A 66-residue minibinder against MioC

The starting design was a 66-residue minibinder that laid two helices against the MioC protein from Micrococcales. All structures and binding effects described here were computed, and none was measured.

Target sequence: MKIIIVFGTETGESEFVAGDISDALGDRHEVVVENMKNVDIGSLDFNALYIVVCSTYGEGGMPSSAMPFYKALSKRRPNLSSLSYAMFGRGDSTYTETYSQGSEHIDRILSELGAVRYGEYGREDASDWDAPEDLAIEWAEELIEIVETGNEGVA

Starting binder: QGAEIYARNLPRFLELFEQAEAEATAIPRARGYDLTIPASREARDAVVKDIYNPRFDRVMAELKAQ

Predicted starting complex, target first:
């Protein structure tokens, strides 16, 4: 299938995660990686699965590279009922109870505009050094299995 | 607490970001840069971040003090 990974980052960590997912899936799928700041929301590919990899800036804020994407969606409010997406959020639990809230703003506006989320909401805590190093890859592989087995009623 | 403050005030942060974009765009054009060139856009984007982030921090601190 065609997969478009869009990343929102402040310090580059979500870009590395997007690259890791791309490398893991690229042998079997057509994978494109884009910075959210460069995405033209007028040209979204409704035949692709979008994977959103987004970090948190400060306490619950979107990283600066995600802001143009969110702003365009909030102003133009396109009908995204044909868009399929998945969420992978990053954060640091030392900031409090909801360490990946930066990504949740992207999830909220996509869902509000009609997009359908697939798979589990992936989350990586930057302060949890007991977490598996390949957490994002394992998450992405489970996501693809869900989508490919035709679990289409998940919404 | 900070995440809730950010969420409640997201329109204000969008305005700050838009203002930073306008300011950053003015700088390259005043110097004759062509923003249709990708390298010039990357340079402008770096300036946007440098303008926006300190303002974000200041406004968050202000809102938390209320």
């Amino acid at each position: 299938m065609k997969i478009i990974i869009v990343f929102g980052t402040e310090t580059g960590e979500s870009e590395f995660v997007a690259g890791d997912i791309s490398d893991a899936l690229g042998d079997r799928h057509e994978v494109v990686v884009e910075n959210m700041k460069n995405v033209d929301i007028g040209s979204l590919d409704f035949n692709a699965l979008y994977i959103v990899v987004c970090s948190t800036y400060g306490e619950g804020g979107m990283p600066s590279s995600a802001m143009p994407f969110y702003k365009a969606l909030s102003k133009r409010r396109p009908n995204l009922s044909s868009l399929s997406y998945a969420m992978f959020g990053r954060g640091d639990s030392t900031y409090t109870e909801t360490y990946s809230q930066g990504s949740e703003h992207i999830d909220r506006i996509l869902s509000e505009l009609g997009a359908v989320r697939y798979g589990e909401y992936g989350r990586e805590d930057a302060s949890d050094w007991d977490a598996p190093e390949d957490l994002a890859i394992e998450w992405a592989e489970e996501l693809i299995e869900i989508v490919e087995t035709g679990n289409e009623g998940v919404a | 607490q900070g995440a809730e403050i950010y969420a409640r005030n997201l329109p204000r942060f969008l305005e700050l970001f838009e203002q930073a974009e306008a300011e950053a765009t003015a700088i390259p054009r005043a110097r004759g840069y062509d923003l249709t060139i990708p390298a010039s856009r990357e340079a402008r984007d770096a300036v946007v971040k440098d303008i926006y982030n300190p303002r974000f921090d200041r406004v968050m601190a202000e809102l938390k003090a209320q």

On binder helix 1, Tyr6, Leu10, Leu14 and Phe17 covered a patch around target Met62, Met67 and Tyr70, with glutamates pairing with lysines nearby. Helix 2 made mostly polar contacts with target Glu10, Lys37, Tyr57 and Glu59. Each step mutated the parent, meaning the best binder so far.

Step 1 made Phe17Met and Lys64Glu. Phe17 had rested on target Ser64, Met67 and Pro68, and Lys64 had formed a salt bridge with target Glu59. Once mutated, the binder was predicted to grip far more loosely than the parent. No reliable pose emerged. Losing the ring and placing an acid beside an acid could both have contributed.

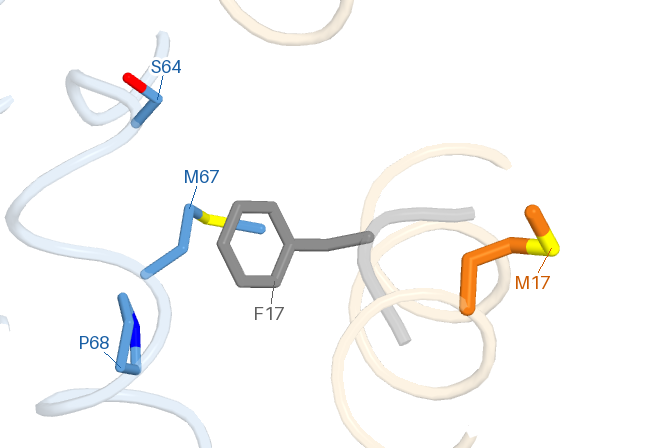
Phe17Met overlaid on the parent's pose, with the old side chain gray, the new one orange, and target Ser64, Met67 and Pro68 blue. Throughout, dashed lines are the polar contacts of just the one model drawn; the text counts only contacts that most of the models share.

Step 2 made Tyr6His and Leu14Trp. Tyr6 had touched target Gly60, Gly61 and His105 and hydrogen-bonded to the Met62 backbone, while Leu14 had lain against target Met67, Tyr70 and Lys71. Due to these mutations, the modelled interaction was severely undermined. The binder's placement became uncertain. Histidine may have been too short, or tryptophan too bulky.

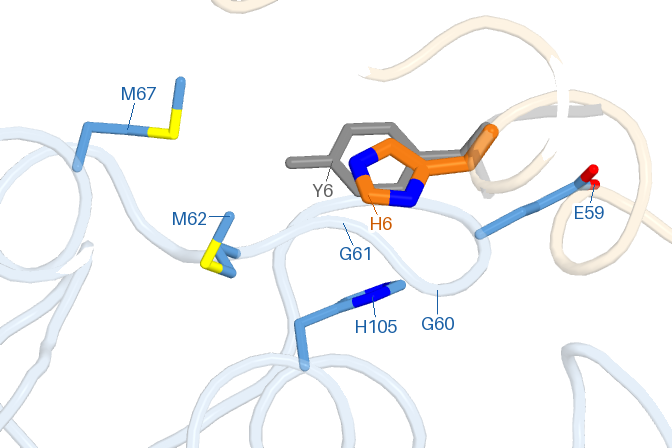
Tyr6His overlaid on the parent's pose, near target Gly60, Gly61, Met62 and His105.

Step 3 made Phe13Ser, Asp45Asn and Asn53Thr. Phe13 had grazed target Met67, Asp45 had paired with target Lys37, and Asn53 had hydrogen-bonded to target Glu10 while touching Tyr57. The predicted interface was far worse than the parent's and had no dependable geometry. Neutralizing the aspartate and shortening the asparagine plausibly weakened helix 2's polar contacts.

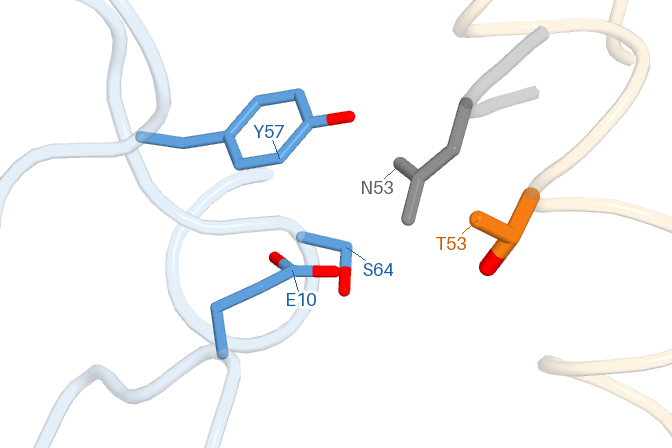
Asn53Thr overlaid on the parent's pose, near target Glu10, Tyr57 and Ser64.

Step 4 made Glu21Leu and Tyr52Phe. Glu21 had formed a salt bridge with target Lys71, and Tyr52 had brushed target Met67. Relative to the parent, predicted binding deteriorated sharply, leaving no clear pose. Leucine cannot pair with a lysine's charge, though the missing tyrosine hydroxyl may also have mattered.

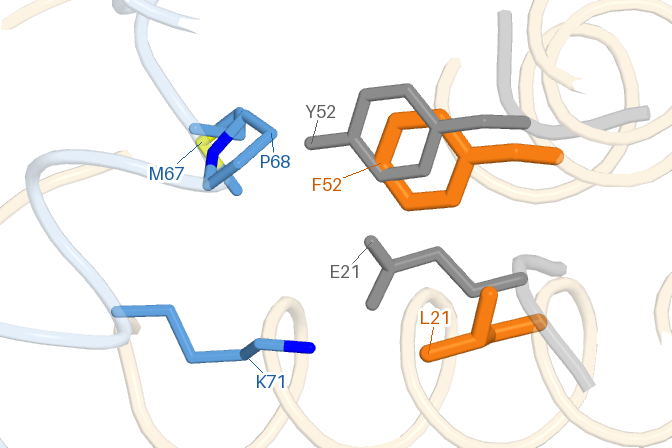
Glu21Leu and Tyr52Phe overlaid on the parent's pose, near target Met67, Pro68 and Lys71.

Step 5 made Tyr6Glu, Phe17Tyr, Glu21Asp and Arg41Ser. The first three positions had met the target's Gly60 loop, Met67 patch and Lys71, respectively, while Arg41 had no lasting partner. For this variant, predicted affinity declined steeply, and its contacts could not be assigned. Added polarity on helix 1's packing face was one possible cause.

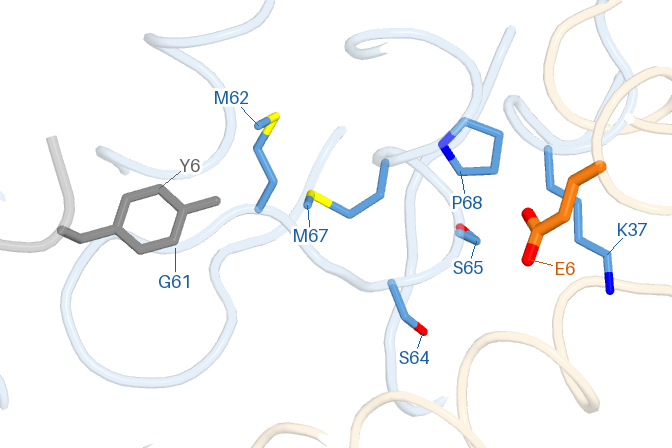
Tyr6Glu overlaid on the parent's pose, with target residues including Gly61, Met62 and Met67.

Step 6 made Ala3Leu, Glu42Arg, Lys49Arg and Asp57Glu. Ala3 had skimmed target Glu59, Gly60, Thr98 and Gln101. Glu42 and Lys49 had paired with target Lys37 and Glu10, respectively, and Asp57 had hydrogen-bonded to target Tyr57. After these mutations, the binder was expected to bind far more loosely. It found no convincing position, perhaps partly because Arg42 would repel target Lys37.

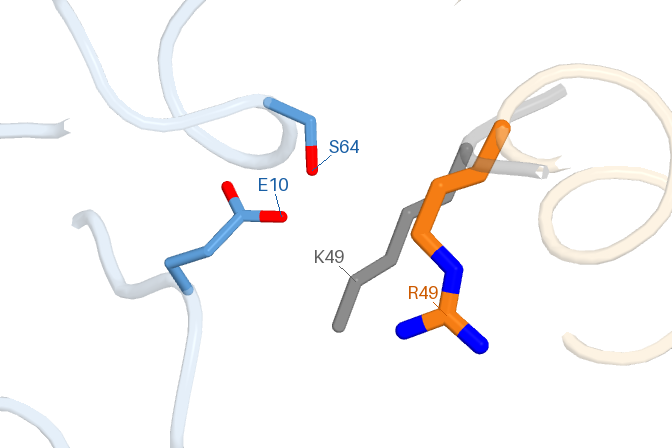
Lys49Arg overlaid on the parent's pose, near target Glu10 and Ser64.

Step 7 made Ala3Gln, Leu10Pro and Glu21Asp. Ala3 had sat lightly by target Gly60, Leu10 against target Met62 and Tyr70, and Glu21 opposite target Lys71. Once these were made, the modelled grip was far looser than the parent's, with no trustworthy pose. Proline lacks the backbone NH that a helix uses, so it may have distorted helix 1.

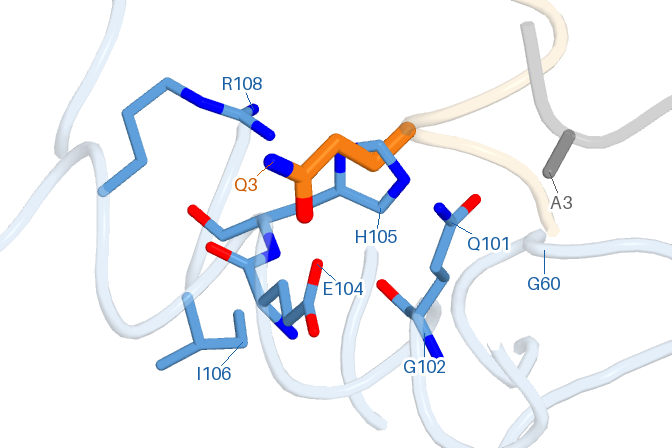
Ala3Gln overlaid on the parent's pose, near target Gly60, Gln101 and His105.

Step 8 made Ala22Asp, Lys49Arg and Phe56Tyr. Ala22 had no regular target contact, Lys49 had held target Glu10 through a salt bridge and a hydrogen bond to its backbone, and Phe56 had leaned on target Tyr57. Due to these mutations, the predicted interaction was reinforced, and this variant replaced the starting design as parent. Arg49 lay against target Glu10 and Ser64 without the lysine's polar bonds. Tyr56 kept target Tyr57, added Gly58 and hydrogen-bonded to the Glu59 backbone. A hydroxyl suits exposed loop backbone and may have helped, but no mutation was tested alone.

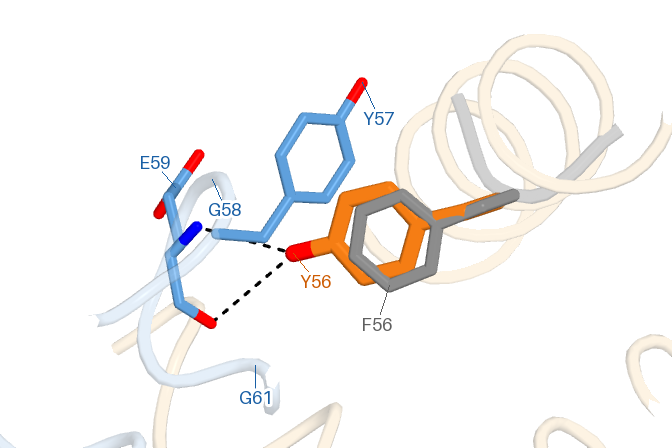
Phe56Tyr beside target Tyr57, Gly58, Glu59 and Gly61.

Step 9 made Ala3His, Tyr56Val and Asp57Tyr. Ala3 had grazed target Glu59, Gly60 and Gln101, Tyr56 had engaged the target's Tyr57 loop, and Asp57 had hydrogen-bonded to that tyrosine. The computed interface was far poorer than the parent's, and its arrangement was uncertain. Valine probably could not reach the loop, and the new rings may have crowded it.

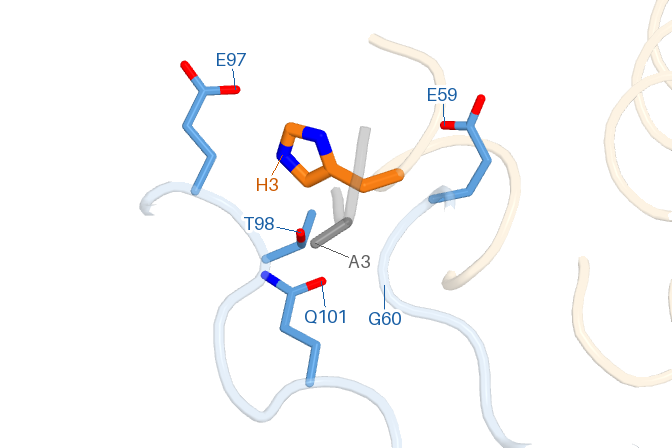
Ala3His near target Glu59, Gly60, Thr98 and Gln101.

Step 10 made Tyr6Gln, Phe17Leu, Glu18Asn and Lys64Leu. The two rings had covered the target's Gly60 loop and Met67 patch, while Glu18 and Lys64 had paired with target Lys75 and Glu59. Against the parent, modelled binding deteriorated greatly, and no pose was credible. Removing aromatic packing and salt bridges together probably cost too much.

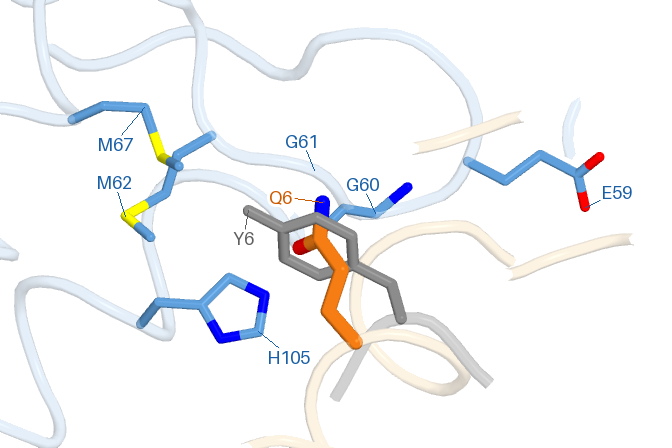
Tyr6Gln overlaid on the parent's pose, near target Gly60, Gly61, Met62 and His105.

Step 11 made Ala3Gly, Asp45Glu, Tyr56Leu and Asp57Asn. Ala3 had brushed the target's Gly60 loop, Asp45 had paired with target Lys37, and Tyr56 and Asp57 had both met target Tyr57. For this variant, computed affinity fell sharply. The contacts were unresolved, but glycine can loosen a helix, and leucine offers the loop no side-chain hydrogen bond.

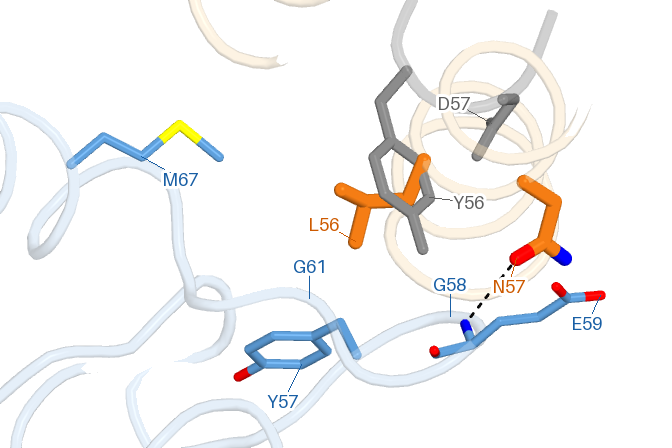
Tyr56Leu and Asp57Asn near target Tyr57, Gly58 and Glu59.

Step 12 made Tyr6Trp, Leu14Asn, Asn53Tyr and Asp57Met. Tyr6 had lain on the target's Gly60 loop and Leu14 on its Met67 patch, while Asn53 and Asp57 had hydrogen-bonded to target Glu10 and Tyr57. Afterwards, the binder was predicted to bind far more weakly and could not be placed reliably. Packing and hydrogen bonding may both have suffered.

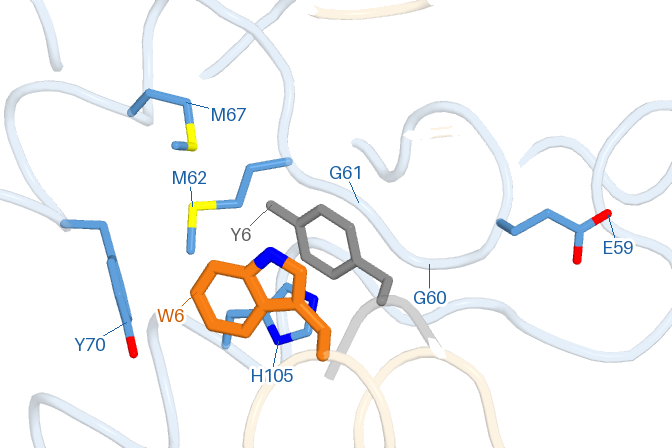
Tyr6Trp near target Gly60, Met62, Tyr70 and His105.

Step 13 made Gly2Tyr, Ala7Ile, Glu18Phe and Arg49Leu. The Gly2 backbone had hydrogen-bonded to target Glu59, and Ala7 had skimmed target His105. Glu18 had paired with target Lys75, and Arg49 had touched target Glu10 and Ser64. Once mutated, the binder was expected to hold far more loosely than the parent. Its pose was unclear, possibly because hydrophobic side chains now faced charged partners.

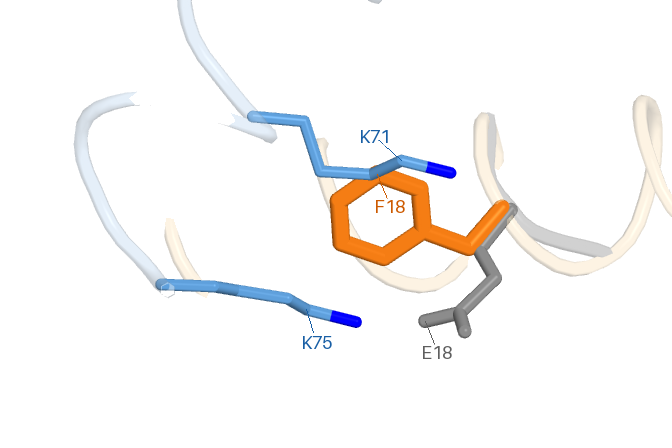
Glu18Phe overlaid on the parent's pose, near target Lys71 and Lys75.

Step 14 made Ala7His, Phe13Leu and Arg49Lys. Ala7 and Phe13 had lightly touched target His105 and Met67, respectively, and Arg49 had rested on target Glu10 and Ser64. Due to these mutations, the modelled interaction was undermined. Lys49 regained its salt bridge and hydrogen bond with target Glu10, His7 hydrogen-bonded to target Arg108, and Leu13 still grazed Met67. Binder Tyr6 traded target Gly60 for Met62, and Tyr56 lost target Gly58. Poorer packing may have outweighed the added polar bonds, although the contacts gave no clear explanation.

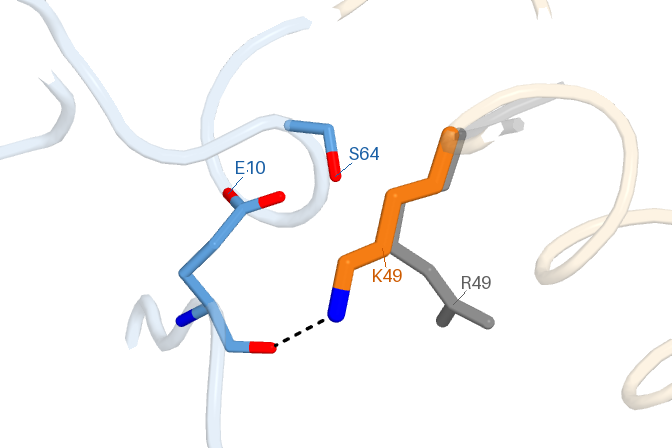
Arg49Lys beside target Glu10 and Ser64.

Step 15 made Gln1Gly at the binder's N-terminus and Pro28Met in helix 1. Neither residue had been in steady contact with the target. The predicted interface was better than the parent's, and both mutations were carried forward. The new residues also lacked stable partners, so contacts did not explain the gain. Removing a proline may have steadied the helix.

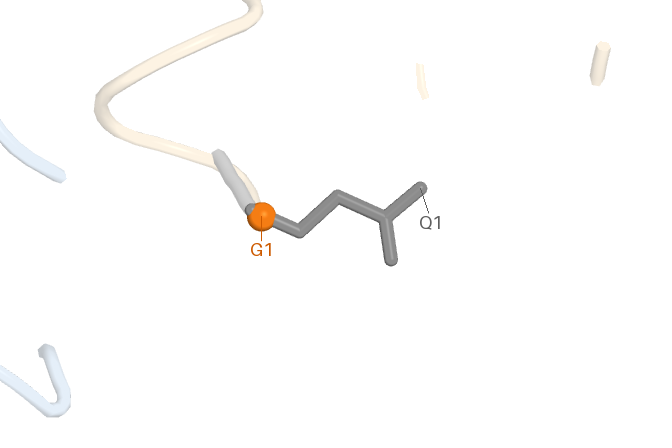
Gln1Gly, with no target residue near enough to draw.

Step 16 made Thr25Asp in helix 1 and Ala46Asp, Tyr56Gln and Val59Thr in helix 2. Only Tyr56 had consistently met the target, touching Tyr57 and Gly58 and hydrogen-bonding to the backbones of Tyr57 and Glu59. Relative to the parent, predicted binding improved, and all four mutations were kept. Gln56 retained only the packing against target Tyr57, so the tyrosine's hydrogen bonds appeared dispensable here. Binder Ala3 gained a backbone-to-backbone hydrogen bond with target Glu59 and contact with Gly60. Tyr6 shifted from target Gly60 to Met62, while Leu10 lost target Met62 and Phe17 lost target Ser64. The binder may have settled into a better fit, though no single mutation could be credited.

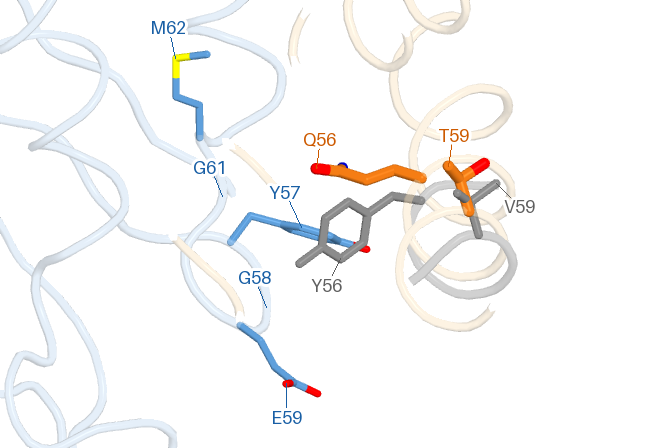
Tyr56Gln and Val59Thr near target Tyr57, Gly58, Glu59 and Met62.

Step 17 made Tyr6Leu, Ala7Thr, Leu14Trp and Phe17Leu. Tyr6 had covered target Gly61, Met62 and His105, and Ala7 had brushed target His105 and Arg108. Leu14 had met target Met67, Tyr70 and Lys71, and Phe17 target Met67 and Pro68. For this variant, predicted affinity declined greatly. Leu6 kept only His105, Thr7 made glancing contacts, and Leu17 kept both partners. Trp14 left target Tyr70 and reached Ser74 and Lys75. Binder Glu18 switched from target Lys75 to Lys71, Glu21 lost its salt bridge, and Tyr52 no longer packed against target Met67. The bulky tryptophan may have disturbed the lysine pairings while Leu6 left the loop uncovered.

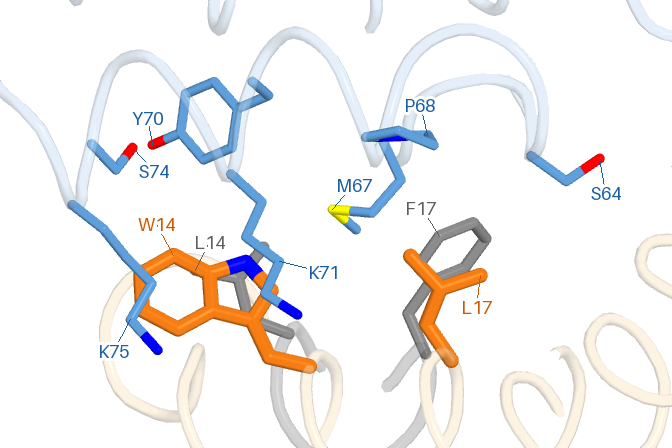
Leu14Trp and Phe17Leu near target Met67, Pro68, Tyr70, Lys71 and Lys75.

The best design came from step 16 and was predicted to bind far better than the start. It carried Gln1Gly, Ala22Asp, Thr25Asp, Pro28Met, Ala46Asp, Lys49Arg, Phe56Gln and Val59Thr.

Final binder: GGAEIYARNLPRFLELFEQAEDEADAIMRARGYDLTIPASREARDDVVRDIYNPRQDRTMAELKAQ

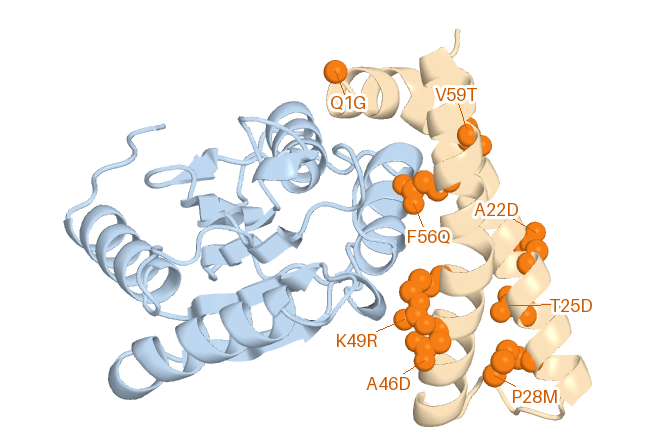
The final complex, with the target pale blue, the binder pale orange and side chains that differ from the start as orange spheres.

On helix 1, the predictions favored a small Ala3 against the target's Glu59 and Gly60, and Tyr6 across target Gly61, Met62 and His105. Hydrophobic Leu10, Leu14 and Phe17, joined by Tyr52 from helix 2, covered target Met67, Pro68 and Tyr70. Around this patch they favored complementary charges: binder Glu18 and Glu21 for target Lys75 and Lys71, Glu42 and Asp45 for target Lys37, Lys64 for target Glu59, and Arg49 lying against target Glu10. Polar Asn53, Gln56 and Asp57 surrounded target Tyr57.

The predictions disfavored variants that resized helix 1's packing residues, put proline in that helix, or removed or reversed the charges facing target lysines. Because mutations always came in groups, these lessons remained inferences. The favored combinations left helix 1's main contact residues intact and changed only binder positions 49 and 56 and sites without steady target contact.